The target is a DUF7683 domain-containing protein from Pseudomonadaceae.

Target sequence: MNYVIEAFDKNTEALVFEIAIPDGNFESLKAIMGWSSIEESYYGYDLDRPKLSKLEALLGRDIFDPRYDFQLGCYD

Starting nanobody, numbered sequentially along the chain: QVQLVESGGGLVQAEGSLRLSCLVSGDVPELLNIGWYRQAPGKQREFVARIGYGDSIKYADSVRGRFTISKDNSKKTLYLQMGSLQPEDTAVYYCRLLYMGDYWGQGTQVTVSS

Modelled complex:
């Protein structure tokens, strides 16, 4: 499973950019998202500011931009 | 395999109403982060409405107050109730599901005449 942070323009919902979460981070991702099982990870999720901040810390980079809405997607 | 099939499109007069349905088949335990997009001739596909995690609902500004998104998990069906339709709402409407991938239906045509 591949997990990706996706940034969408707030007005158009067009995808502007993506950030892949590197392999080996599932347990951290599960803790950030509050999942009870891997099956919950299969859906897409909107990322509020607190969750996005934790992902920024995990990835060691700033991501937030007020122009965008962010989602976490799961792809096989 | 997951499939999405839209229905309920058609020709309607301005100020009229239509209800779209999207039937989801396949191994999808629950309808989460599922929504509607539309594409008018010569334009990019644009967001219309989505039901996300925790049944949060988001609408594009252009349809807020006129459209209502809803779902029935037992029937695996997503709905879009469209009211106060205007000619600029004319488009092919697509259902989209994000679940272990990004799935789209074939679309259903909505045409609003003046």
């Amino acid at each position: 499973m591949n997990y990706v942070i996706e940034a969408f323009d707030k007005n158009t919902e067009a995808l502007v950019f993506e950030i892949a979460i590197p392999d080996g981070n599932f347990e951290s991702l599960k803790a950030i998202m509050g999942w009870s099982s891997i099956e919950e990870s299969y859906y897409g999720y909107d990322l509020d500011r607190p969750k996005l901040s934790k992902l920024e810390a995990l990835l060691g980079r700033d991501i937030f931009d007020p122009r965008y809405d962010f989602q976490l997607g799961c792809y096989d | 395999q997951v499939q999405l099939v839209e229905s309920g499109g058609g020709l309607v007069q301005a100020e009229g109403s239509l209800r779209l349905s999207c039937l989801v088949s396949g191994d999808v335990p629950e309808l989460l982060n599922i929504g509607w997009y539309r594409q008018a001739p010569g334009k990019q596909r644009e967001f219309v409405a989505r039901i996300g995690y925790g049944d949060s609902i988001k609408y594009a500004d252009s349809v807020r107050g006129r459209f209502t998104i809803s779902k029935d998990n037992s029937k695996k069906t997503l709905y879009l109730q469209m009211g106060s339709l205007q000619p600029e709402d004319t488009a092919v409407y697509y259902c989209r599901l994000l679940y272990m991938g990004d799935y789209w239906g074939q679309g259903t045509q909505v045409t609003v005449s003046s």

Nothing here is measured experimentally: all structures and effects on binding are computational predictions.

In trial 1, the L32Y, K58A variant is a weaker predicted binder than the starting design, which serves as the reference. The binder's L32, in CDR1, rests against target Y43, while its K58, in CDR2, forms a salt bridge with target D69. Alanine cannot supply that charge, but the variant has no reliable pose, and either substitution could be responsible.

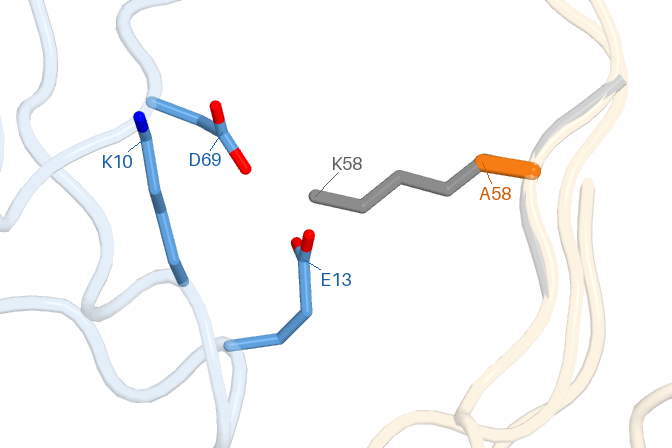
K58A near target K10, E13 and D69, with the variant laid onto the earlier design's pose (old side chain gray, new one orange, target residues blue). Throughout, dashed lines are the polar contacts of just the one model drawn; the text counts only contacts that most of the models share.

Trial 2 combines R50N and M100Y, giving a worse predicted binder than the reference. R50 in CDR2 pairs with the target's acidic E13 and D46, and M100 in CDR3 lies against target M1 and Y42. Lost charge or added bulk could matter, though the new pose is too uncertain to tell.

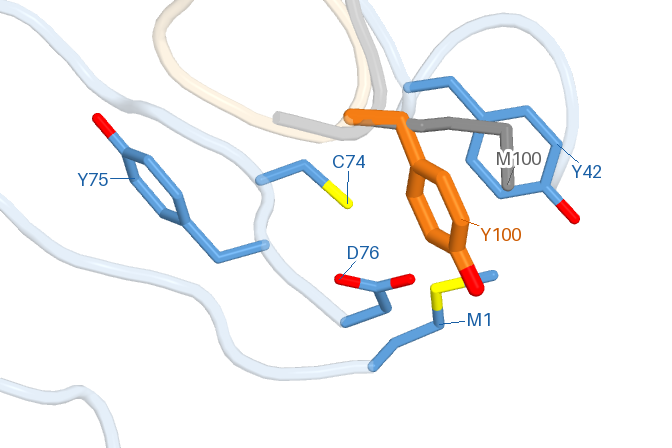
M100Y with target M1, Y42 and D76.

In trial 3, L98H is predicted to be beneficial for binding. This CDR3 leucine meets only target G44, through side-chain contact and a backbone hydrogen bond. Histidine spreads across target Y43, G44, G73 and Y75 and hydrogen-bonds to the C74 backbone. A flat ring with polar nitrogens seems well suited to this mix of aromatics and accessible backbone. The variant becomes the reference.

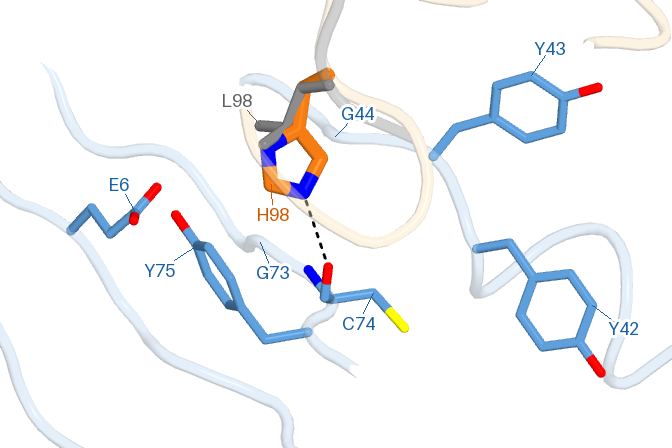
L98H among target Y43, G44, G73, C74 and Y75.

With H98I and D102Y in trial 4, the binder is expected to bind worse. Isoleucine keeps target Y43 and G44 but gives up G73, Y75 and the bond to C74. In CDR3, D102 hydrogen-bonds to target Y75 but sits near the like-charged E6; tyrosine touches both and hydrogen-bonds to E6. Binder A60 also reaches target E13. The losses at 98 may outweigh these gains.

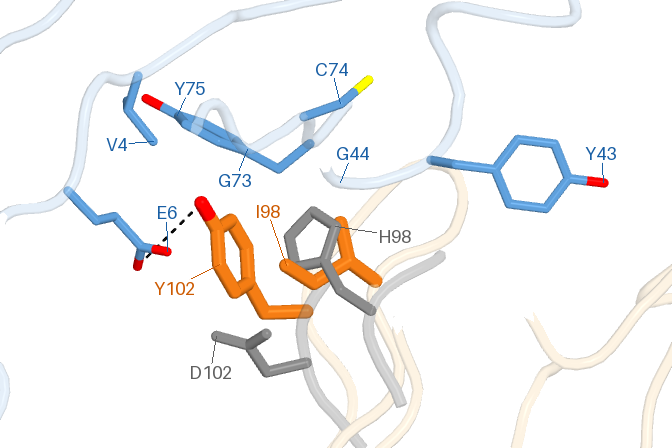
H98I and D102Y with target E6, Y43, G44 and Y75.

The G101W variant of trial 5 is a far weaker predicted binder, with no dependable pose. G101 in CDR3 hydrogen-bonds to target C74, backbone to backbone. Such a close approach probably leaves little room for tryptophan.

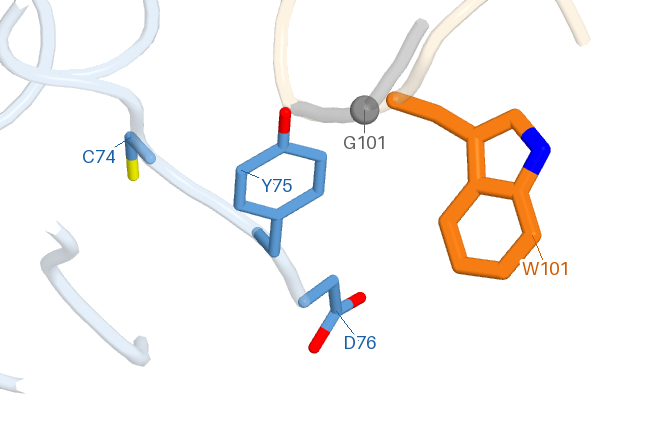
G101W beside target C74, Y75 and D76.

Trial 6, pairing P29W with H98N, yields a worse predicted binder. P29 in CDR1 only grazes target Y43. Asparagine at 98 is polar but lacks the ring that covers target Y43 through Y75. The model cannot place this variant with confidence, so the cause stays open.

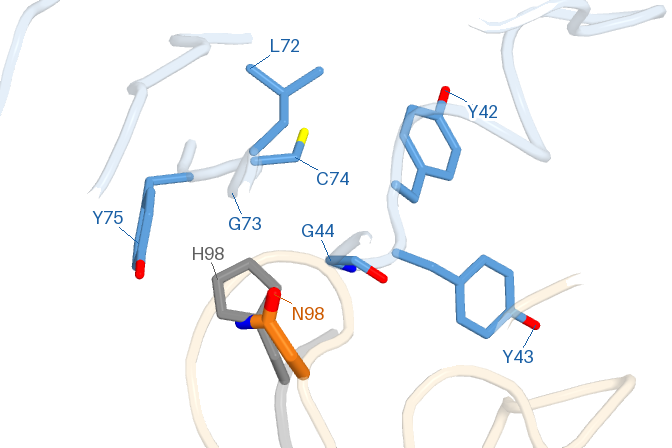
H98N near target Y43, G44, C74 and Y75.

In trial 7, H98F is predicted to be detrimental. Phenylalanine covers much the same target surface as histidine, but it cannot hydrogen-bond to the C74 backbone. This suggests that histidine's polarity matters as well as its shape.

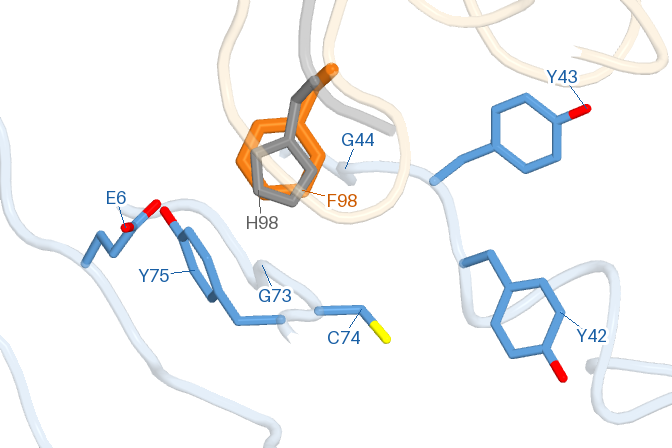
H98F among target Y43, G44, G73, C74 and Y75.

If Y99V and D102G are made, as in trial 8, the binder is expected to bind far worse. Y99 in CDR3 leans on target Y42 and Y43, and valine offers much less surface. Glycine removes the side chain that bonds to target Y75 and may loosen the loop. No trustworthy pose emerges to separate these effects.

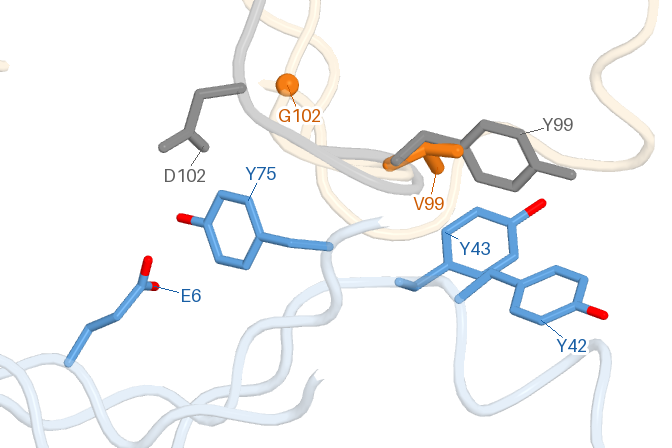
Y99V and D102G with target E6, Y42, Y43 and Y75.

The M100R variant of trial 9 is a stronger predicted binder. Arginine preserves methionine's contacts with target M1 and Y42, including the backbone hydrogen bond to Y42, and adds a salt bridge to target D76. Its long stem apparently stands in for methionine while its tip finds a complementary charge. R100 joins H98 in the reference.

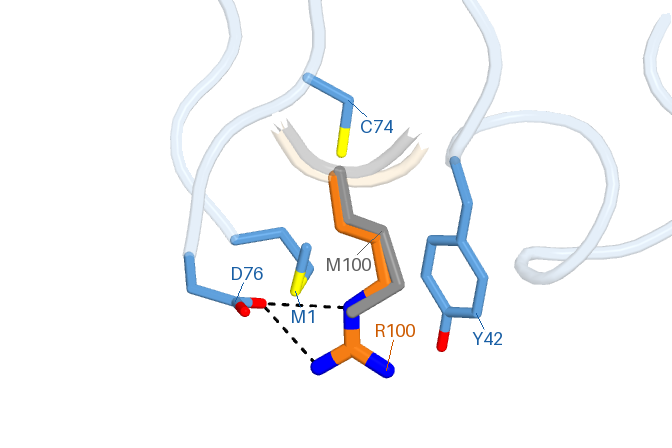
M100R with target M1, Y42 and D76.

In trial 10, E30D is predicted to bind about as well as the reference. E30 in CDR1 just brushes target Y43 here, and D30 hydrogen-bonds to that residue through backbone. Side-chain length seems to matter little, and the reference keeps E30.

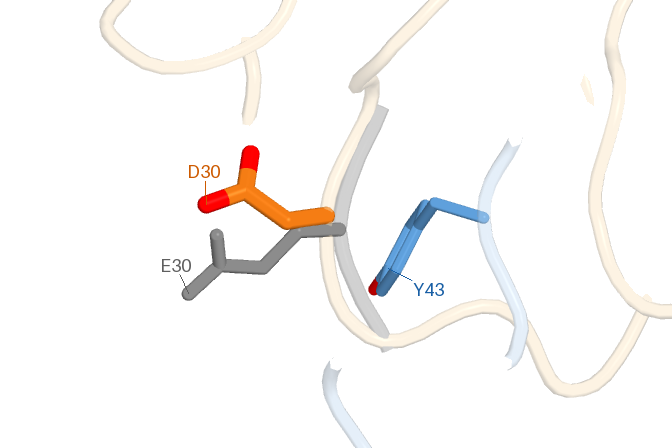
E30D beside target Y43.

In trial 11, Y99L is predicted to be strongly detrimental. Leucine still touches target Y42 and Y43, but binder D102 moves away from target E6 and loses its hydrogen bond to Y75. The tyrosine may both fit its aromatic neighbors better and help position the rest of CDR3.

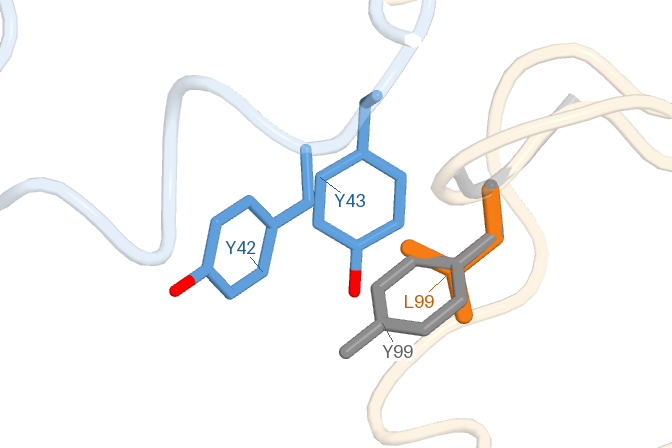
Y99L against target Y42 and Y43.

With R50H in trial 12, the binder is expected to bind worse. Arginine's salt bridge to target D46 disappears, and the shorter, mostly neutral histidine makes no stable contact. Binder K58 switches from target D69 to D46, suggesting that one cation cannot serve this whole acidic patch.

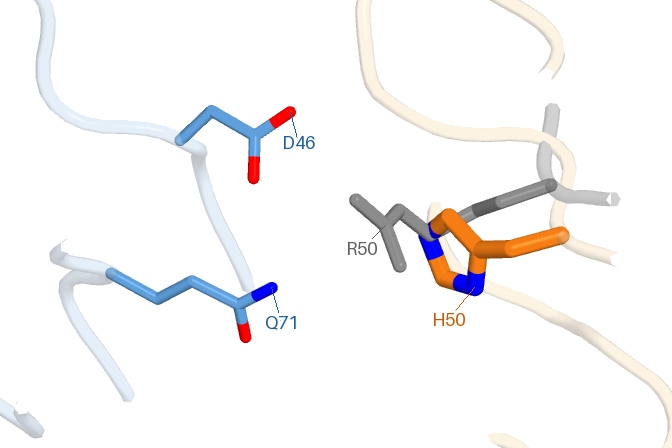
R50H near target D46 and Q71.

The L32Y, H98E variant of trial 13 is a weaker predicted binder. Y32 meets target Y43 as leucine does. E98 retreats to target G44 and brings a negative charge near E6, a likely repulsion. Binder Y53 gains contact with target Y43, but the K58 bridge to target D69 and the D102 bond to target Y75 both go.

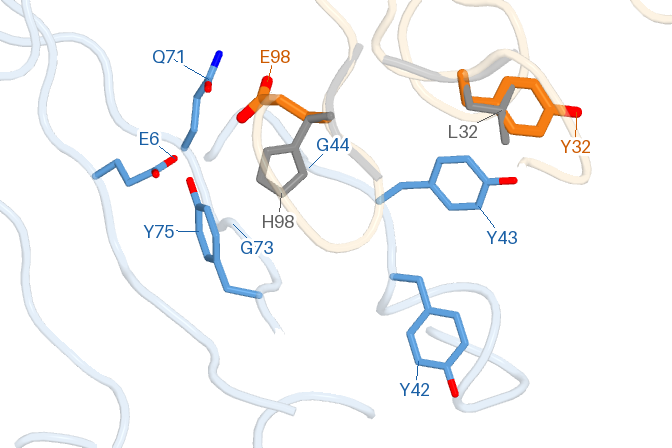
H98E and L32Y with target E6, Y43, G44 and Y75.

Trial 14 combines L32F and D102Y, giving a far better predicted binder. F32 extends from target Y43 to Y45. Y102 lies against target E6 and Y75, replacing the like-charge encounter with a hydrogen bond to E6. Binder N33 also gains a hydrogen bond to target Q71, while binder K58 bonds to the target's K10 backbone and touches E13. Neither substitution is tested alone, so the credit belongs to the pair, and both enter the reference. Their success hints that H98I was the liability in trial 4.

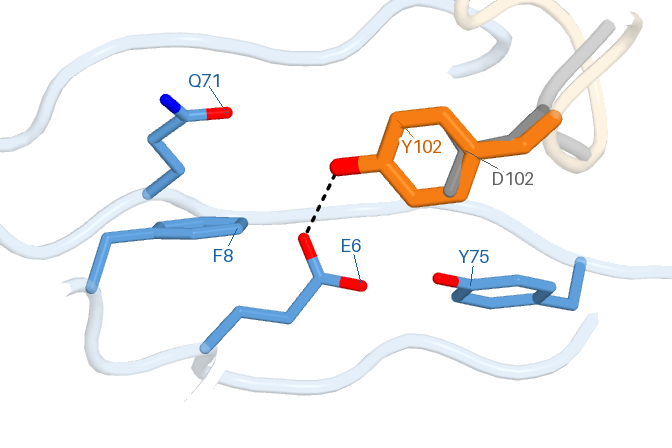
D102Y with target E6, F8, Q71 and Y75.

In trial 15, the reversion H98L is predicted to be strongly detrimental. Leucine again meets only target G44. Despite some new contacts at target Y43 and G44, binder F32 loses target Y45, N33 loses its bond to target Q71, and K58 its bond to target K10. Histidine appears to seat the wider interface.

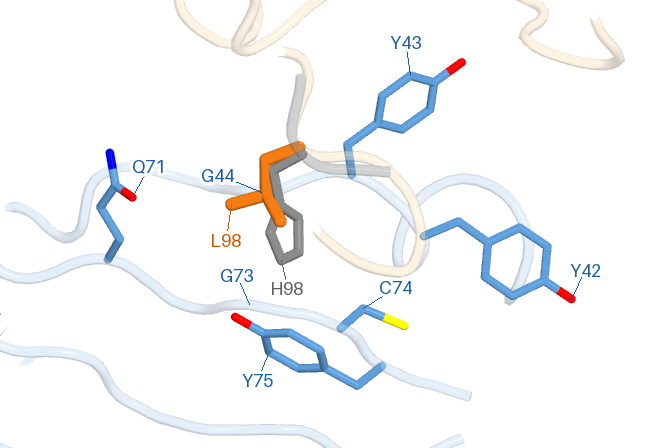
H98L among target Y43, G44, G73, C74 and Y75.

If E30S and Y99F are made, as in trial 16, the binder is expected to bind worse. Serine retains the backbone hydrogen bond to target Y43 but loses the snug contact E30 now makes there. F99 still meets target Y42 and Y43, so the contacts reveal no role for the missing hydroxyl. Either change could carry the cost.

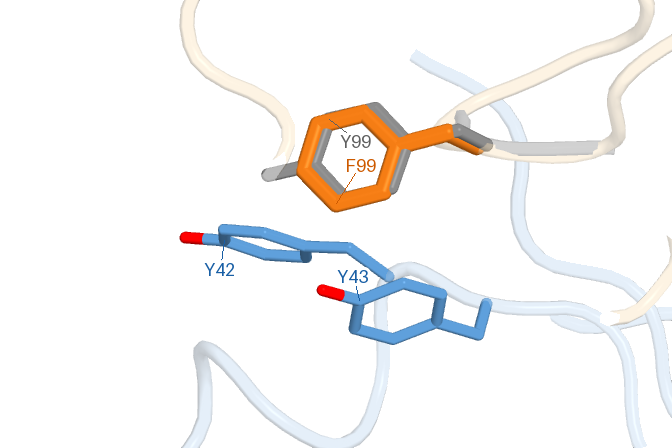
Y99F against target Y42 and Y43.

The N33W, Y99L variant of trial 17 is a far weaker predicted binder. In CDR1, tryptophan spans target G44, Y45, D46 and Q71 but forfeits asparagine's hydrogen bond to Q71. L99 still touches target Y42 and Y43. Binder E30 loses its bond to target Y43, F32 leaves target Y45, and R50 loses its bridge to target E13. Y99L is already costly alone, so tryptophan's share is unclear.

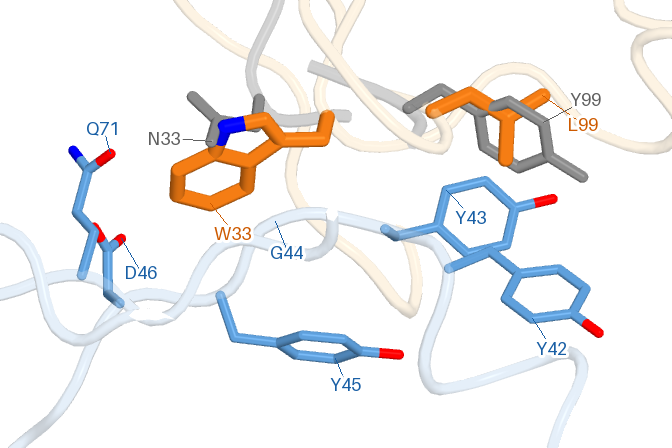
N33W and Y99L with target Y42, Y43, Y45, D46 and Q71.

Trial 18, with G101D and Y102D, gives a far worse predicted binder. D101 loses the backbone bond to target C74, only skimming C74 and Y75. D102 bonds to target Y75 but again faces the negative E6. The pose shifts, breaking links to target Y45, Q71 and K10. Crowding at 101 and charge repulsion are both plausible causes.

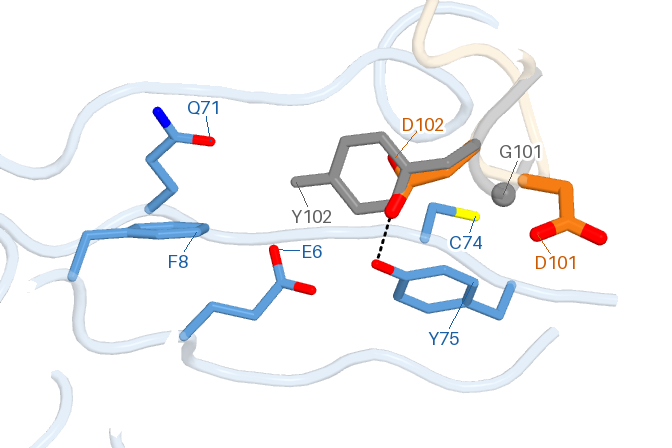
G101D and Y102D with target E6, C74 and Y75.

In trial 19, F32R is predicted to be strongly detrimental. Arginine keeps target Y43 but misses Y45. Binder N33 gains a bond to the target's G44 backbone, while E30 loses its bond to target Y43 and K58 its close fit with target E13. A flexible, charged side chain probably suits these tyrosines less than a nonpolar ring does.

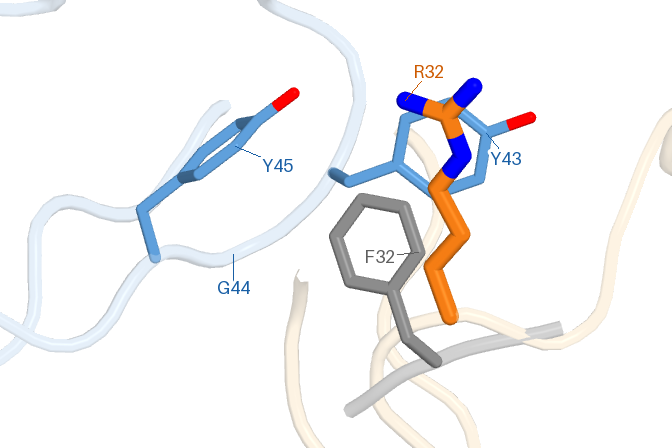
F32R near target Y43, G44 and Y45.

The best design is the one from trial 14. It carries L32F, L98H, M100R and D102Y, has a confidently modelled interface, and is predicted to bind far better than the starting nanobody.

Final sequence: QVQLVESGGGLVQAEGSLRLSCLVSGDVPELFNIGWYRQAPGKQREFVARIGYGDSIKYADSVRGRFTISKDNSKKTLYLQMGSLQPEDTAVYYCRLHYRGYYWGQGTQVTVSS

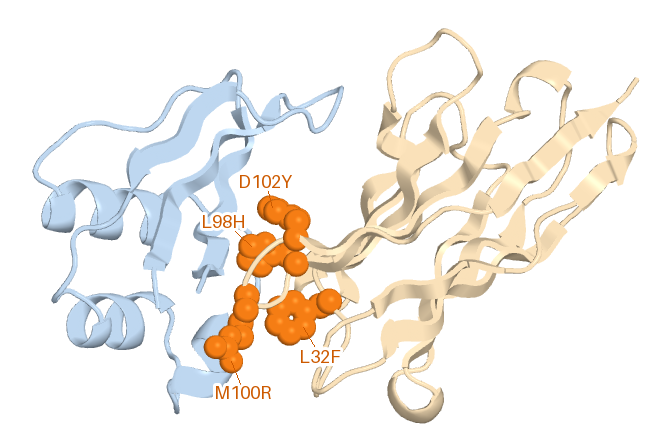
The final complex, with the target pale blue, the binder pale orange and the side chains that differ from the start as orange spheres.

Against this target, the predictions favor a CDR3 that combines rings with backbone hydrogen bonds. Binder position 98 prefers histidine, which covers target Y43, G44, G73 and Y75 while bonding to C74. Position 99 prefers tyrosine against target Y42 and Y43, position 100 arginine reaching target D76, and position 101 glycine beside target C74. Y102 at target E6 and Y75 is favored together with F32 at target Y43 and Y45. Long cations at binder positions 50 and 58 complement the target's E13, D46 and D69, with firmer evidence for R50, while position 30 accepts either acidic residue.

The predictions argue against bulk at binder position 101, aliphatic side chains at 98 or 99, arginine at 32, and probably negative charge near target E6. They favor matching each side chain's shape and polarity to its site, since a replacement can touch the same target residues and still be a weaker predicted binder.